The starting design was an antibody Fv modelled against a HEAT repeat domain-containing protein from Enterobacteriaceae, lying across several helices and two short loops.

Target sequence: MTQDIIDLLIRNVESGGASTRMAALKALGEGAPATNEVIACLKKAAEEGGSDTRCAALSALGRIFRK

Starting design: VH: EVQLVESGGGLVQPGRSLRLSCAASGFTFSDYTMHWVRQAPGKGLEWVSGIYAITGSTGYADSVKGRFIISRDNAKNSLHLQMNSLRVEDTALYYCAKFSYIKVEIGGGYHEQLDVVWGQGTTVTVSS VL: QSVLTQPPSVSGAPGQRVTISCTGSSSYGELDDEVHWYQQLPGTAPKLLIYDDDERPSGVPDRFSGSKSGTSASLAITGLQAEDEADYYCQSYDFSLSEYVFGGGTRLTVL

Binder residues are marked HC (heavy chain) or LC (light chain) and numbered sequentially along each chain; unmarked residues belong to the target. CDR-H2 and CDR-L3 sat on the helix carrying R11, N12 and E14. CDR-L1 met the stretch from G17 to T20, while CDR-H3 reached R21 and the loop at G49 and G50. All structures and outcomes here were computed, not measured.

## Variant 1: LC E34P and LC S98A

With LC E34P and LC S98A, predicted affinity fell sharply. The glutamate had hydrogen-bonded to S19 and the backbone of A18 and S19, at a helix start where an acid is usually welcome; proline only grazed G17. Alanine stayed against R11 without serine's hydrogen bond, and LC D33 lost its bonds too. Either swap could have been responsible.

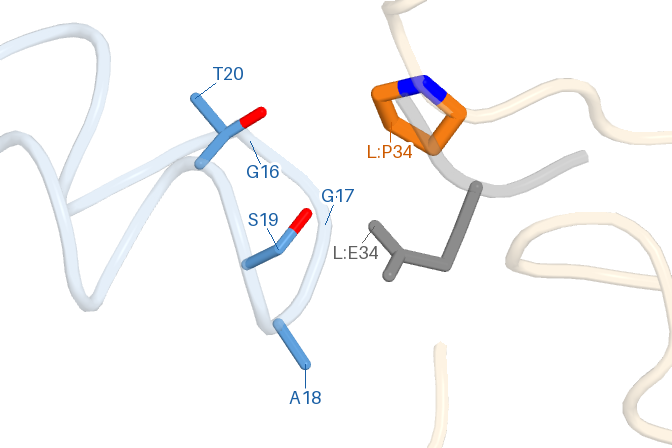
LC E34P beside G16 to T20, with the old side chain gray, the new one orange and target residues blue. Only one of the repeated predictions is pictured each time, with dashes for its possible hydrogen bonds; some don't hold up in repeat predictions, and the text doesn't count them.

## Variant 2: HC Y52E

HC Y52E lowered predicted affinity. Tyrosine had rested against R11 and E14, whereas glutamate formed a salt bridge with R11 and left E14. The ring was probably worth more than the ion pair, especially with acidic E14 nearby.

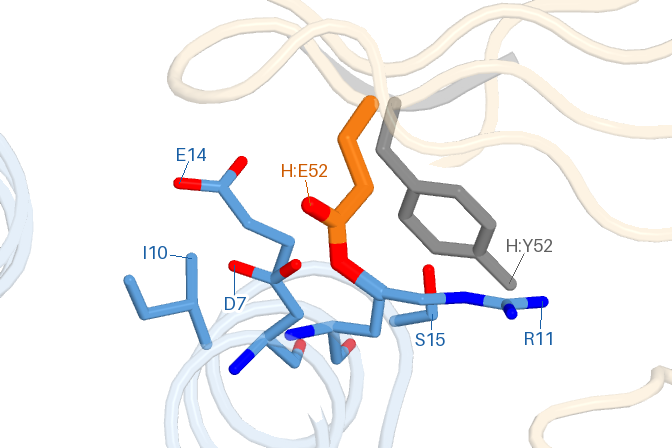
HC Y52E near R11, E14 and S15.

## Variant 3: HC E112S and LC D33L

Pairing HC E112S with LC D33L brought a large fall in predicted affinity. Serine reduced the R21 salt bridge to a hydrogen bond and gave up the bonds to T53 and the G50 backbone. Leucine could not replace aspartate's bonds to T20 and the G17 backbone. Both polar losses may have mattered.

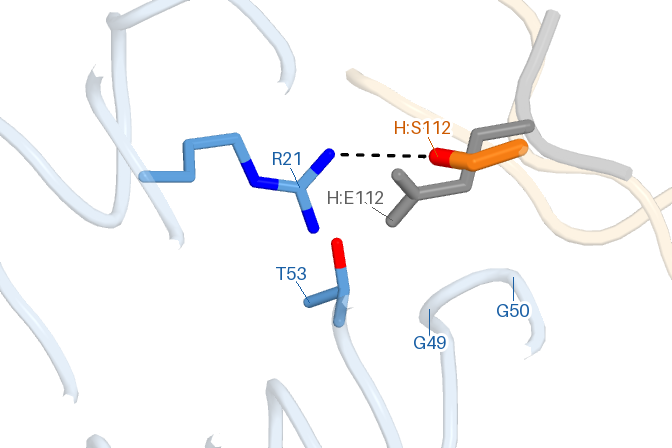
HC E112S with R21, G49, G50 and T53.

## Variant 4: HC Y101F and LC E34S

Predicted affinity dropped steeply with HC Y101F and LC E34S. The swaps removed a hydroxyl from the ring against R21 and the carboxylate facing A18 and S19. The complex could not be modelled reliably, leaving no new contacts to interpret.

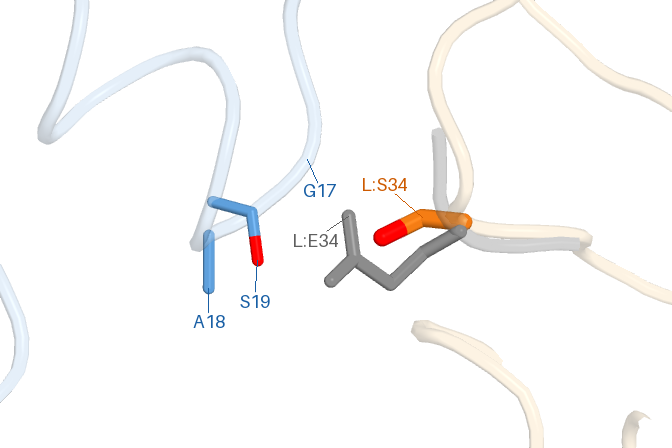
LC E34S with G17, A18 and S19.

## Variant 5: HC E112D

HC E112D raised predicted affinity and became the running best. The shorter acid kept the hydrogen bonds to T53 and the G50 backbone, although this model lacked glutamate's packing and R21 salt bridge. Elsewhere, HC Y32 gained a bond to E48. A shorter reach may have let the heavy chain settle more comfortably.

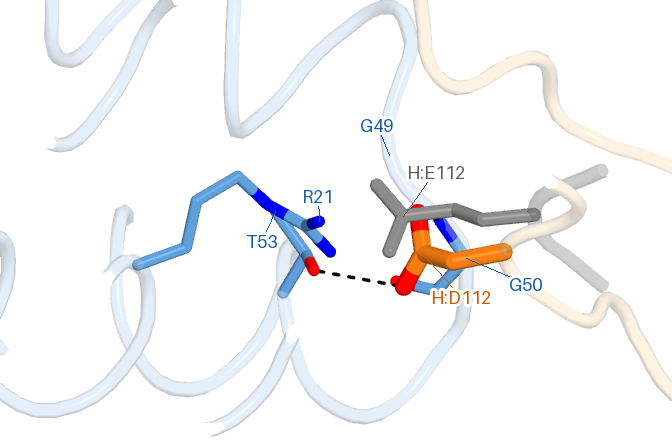
HC E112D among R21, G49, G50 and T53.

## Variant 6: HC D112Y and LC S98D

Combining HC D112Y with LC S98D sent predicted affinity far below the running best. No dependable pose emerged. Tyrosine may have been too bulky where aspartate had bonded to G50 and T53, but the serine bonded to R11 was replaced too, so the cause remained open.

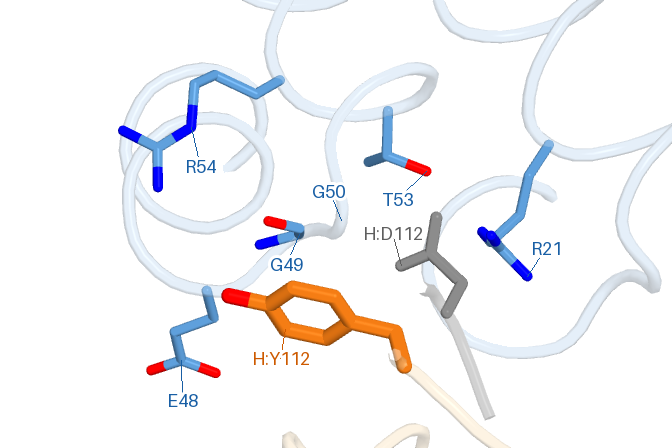
HC D112Y laid onto the earlier design's pose, near R21, G50, T53 and R54.

## Variant 7: HC D31S and HC Y52F

Predicted affinity rose with HC D31S and HC Y52F, and both were carried forward. Serine gave up a backbone hydrogen bond to K44 but removed a negative charge near E48, plausibly easing repulsion. Phenylalanine kept the packing against R11 and E14, suggesting that the hydroxyl was dispensable. Neither swap was tested alone.

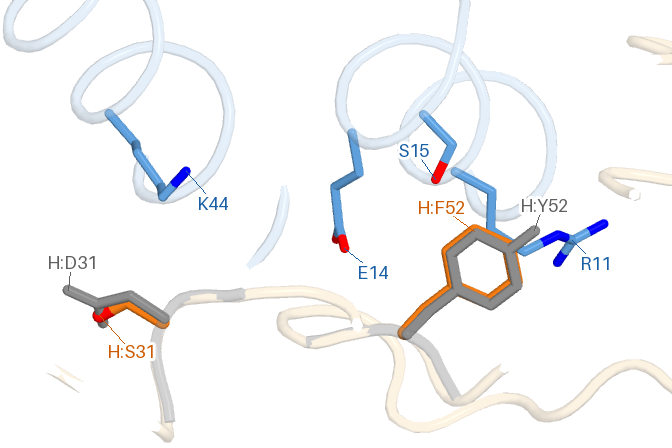
HC Y52F and HC D31S with R11, E14, S15 and K44.

## Variant 8: HC S31Q and LC D52G

HC S31Q together with LC D52G reduced predicted affinity. Glutamine restored the backbone bond to K44, while glycine lost the aspartate's light contact with G17 and A18. LC E34 also lost its bonds to S19, which may have outweighed the gain at K44.

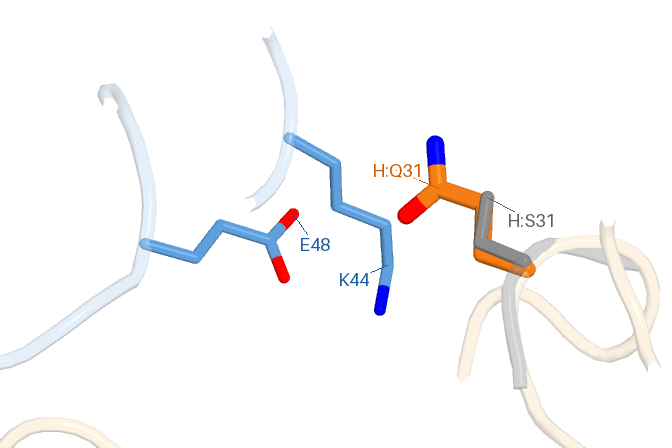
HC S31Q beside K44 and E48.

## Variant 9: HC H111F

HC H111F left predicted affinity about the same and was not kept. Both rings merely brushed G50, so this CDR-H3 side chain seemed to contribute little.

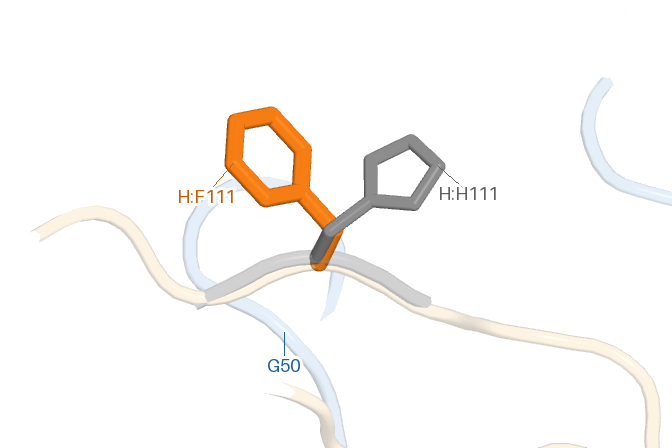
HC H111F next to G50.

## Variant 10: LC Y93R

After LC Y93R, predicted affinity fell. Arginine kept a hydrogen bond to N12 and added one to the S15 backbone, but lost tyrosine's packing across N12, S15, G16 and T20. LC D33 also lost its bonds. This surface apparently suited a flat ring better than a flexible cation.

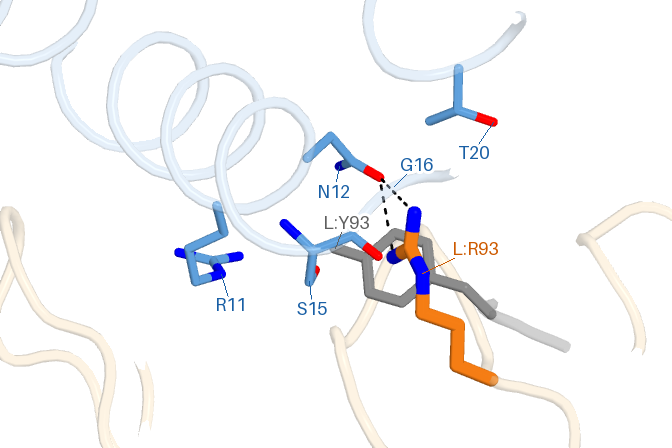
LC Y93R with N12, S15, G16 and T20.

## Variant 11: HC D112I

The swap HC D112I lowered predicted affinity. Isoleucine lay against G49 and G50 but could not make aspartate's hydrogen bonds to G50 and T53. Nonpolar contact seemed a poor substitute for them.

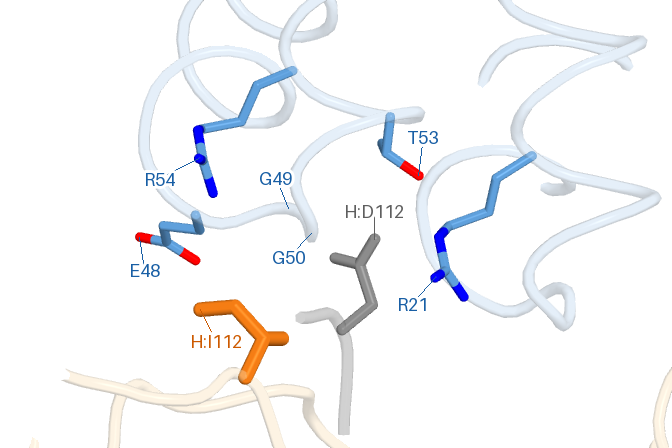
HC D112I near R21, G49, G50 and T53.

## Variant 12: LC S96T

Predicted affinity held steady with LC S96T, and the running best stayed. Like serine, threonine only skimmed L8 from CDR-L3.

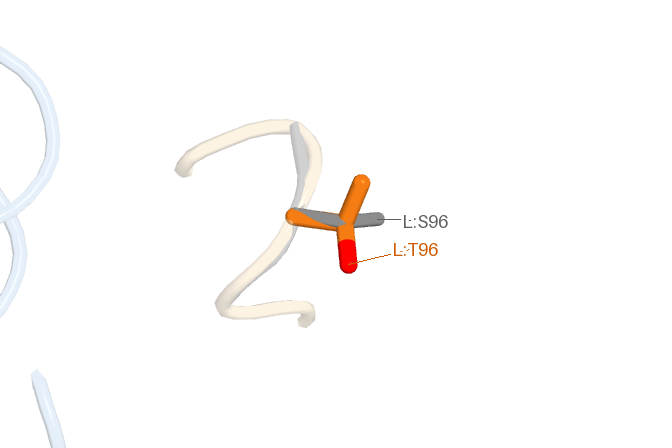
LC S96T, with no target residue close enough to be drawn.

## Variant 13: LC S96I

With LC S96I, predicted affinity rose, giving a new running best. Isoleucine is larger and more hydrophobic than serine or threonine, yet it too scarcely reached L8. The contacts did not explain the gain.

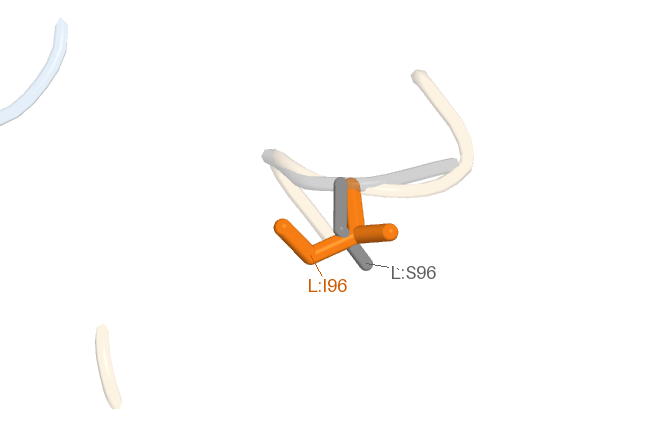
LC S96I, with no target residue near enough to show.

## Variant 14: HC K103R

HC K103R made no appreciable difference to predicted affinity and was set aside. A hydrogen bond to the E47 backbone gave way to a main-chain bond with E48, and packing extended from G49 to G50. Either residue left a positive charge near R54.

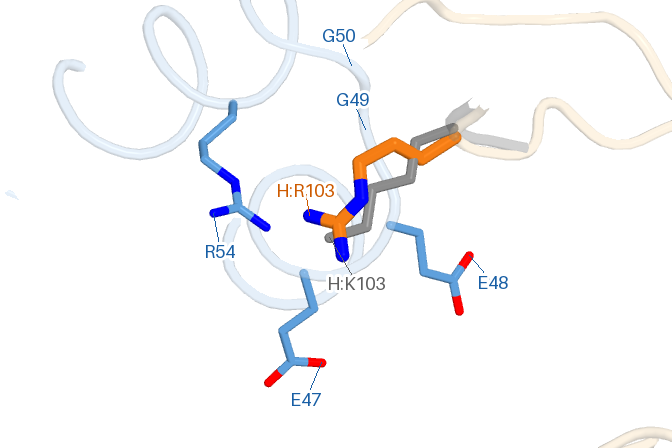
HC K103R with E47 to G50 and R54.

## Variant 15: LC D52I

LC D52I cut predicted affinity sharply. The CDR-L2 aspartate had only grazed G17 and A18, and isoleucine made no lasting contact. Farther off, HC K103 lost its bond to E47 and HC D112 its bond to T53. The local contacts hardly accounted for so large a fall, which may have reflected a shift in how the Fv sat.

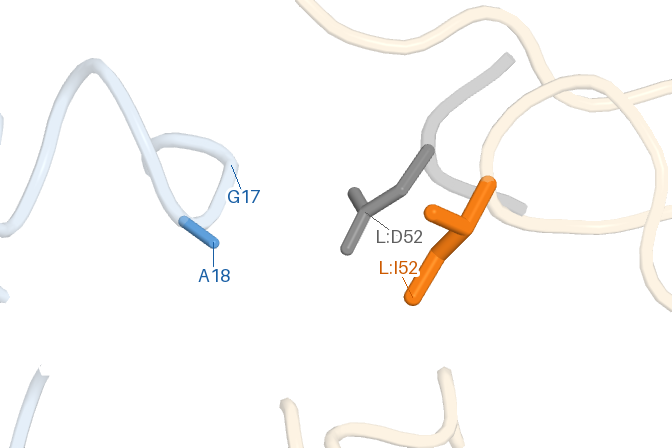
LC D52I beside G17 and A18.

## Variant 16: HC S57T and HC Y101W

Together, HC S57T and HC Y101W lifted predicted affinity and joined the running best. Threonine hydrogen-bonded to R11, which serine by then hardly touched. Tryptophan stayed against R21 and added a bond to the G16 backbone, presumably through its indole NH. LC D52 gained a bond to the A18 backbone, while CDR-H2 lost backbone bonds and some packing at E14. The credit could not be divided between the swaps.

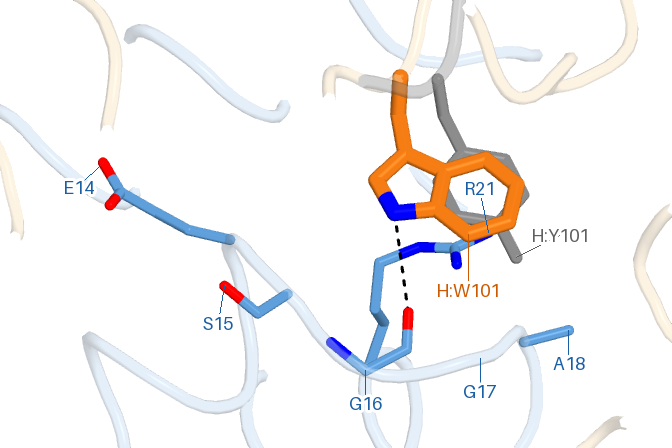
HC Y101W near G16, G17 and R21.

## Variant 17: HC Y110N and LC S98M

A steep fall in predicted affinity followed HC Y110N and LC S98M. Asparagine preserved the main-chain bond to S51, while methionine lay against L8 and R11 without serine's hydrogen bond to R11. Losing that bond or the tyrosine ring may have been costly, even though the backbone bonds to E14 returned.

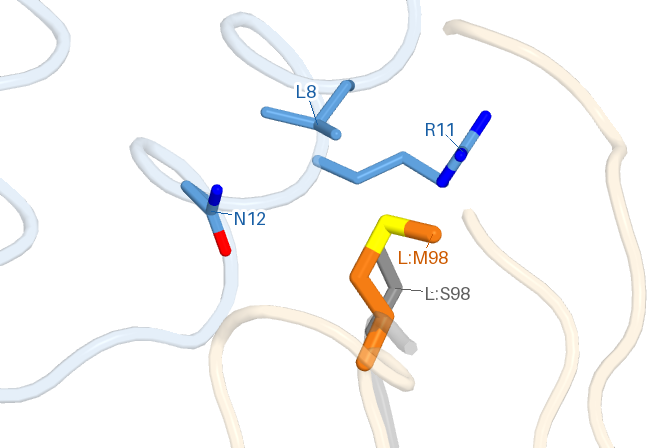
LC S98M with L8, R11 and N12.

## The final design

The overall best was variant 16, carrying HC D31S, HC Y52F, HC S57T, HC Y101W, HC E112D and LC S96I. Its predicted affinity was far above that of the start, and its interface was modelled with confidence.

Final design: VH: EVQLVESGGGLVQPGRSLRLSCAASGFTFSSYTMHWVRQAPGKGLEWVSGIFAITGTTGYADSVKGRFIISRDNAKNSLHLQMNSLRVEDTALYYCAKFSWIKVEIGGGYHDQLDVVWGQGTTVTVSS VL: QSVLTQPPSVSGAPGQRVTISCTGSSSYGELDDEVHWYQQLPGTAPKLLIYDDDERPSGVPDRFSGSKSGTSASLAITGLQAEDEADYYCQSYDFILSEYVFGGGTRLTVL

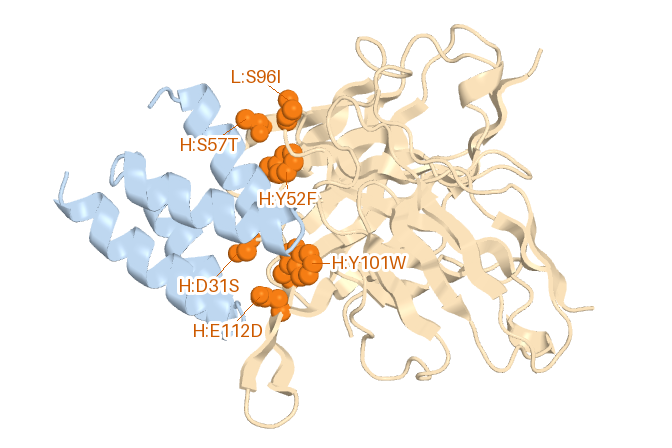
The final complex, with the target pale blue, the binder pale orange and side chains that differ from the start as orange spheres.

## What this target wants

The predictions favored acidic hydrogen-bond acceptors where the target's glycine loops lead into helices. Aspartate did best at HC 112, bonding to G50 and T53 and, in the final model, forming a salt bridge with R21. LC D33, LC E34 and LC D52 served the stretch from G17 to T20. Every variant replacing one of those three fared worse, though only LC D52 was changed alone.

Along the helices, the predictions favored aromatic rings: HC F52 against R11, LC Y93 across N12 and S15, and HC W101 against R21. Small hydroxyl side chains supplied hydrogen bonds, from HC T33 to E14 and from HC T57 and LC S98 to R11, while HC I54 provided hydrophobic packing at I10 and C41. At the rim, isoleucine was preferred at LC 96 for unclear reasons, and serine at HC 31 was supported only as part of a pair.

The models argued against trading the rings at HC 52 or LC 93 for charges, putting hydrophobic bulk at HC 112 or LC 52, and assuming that a residue with little target contact was free to change.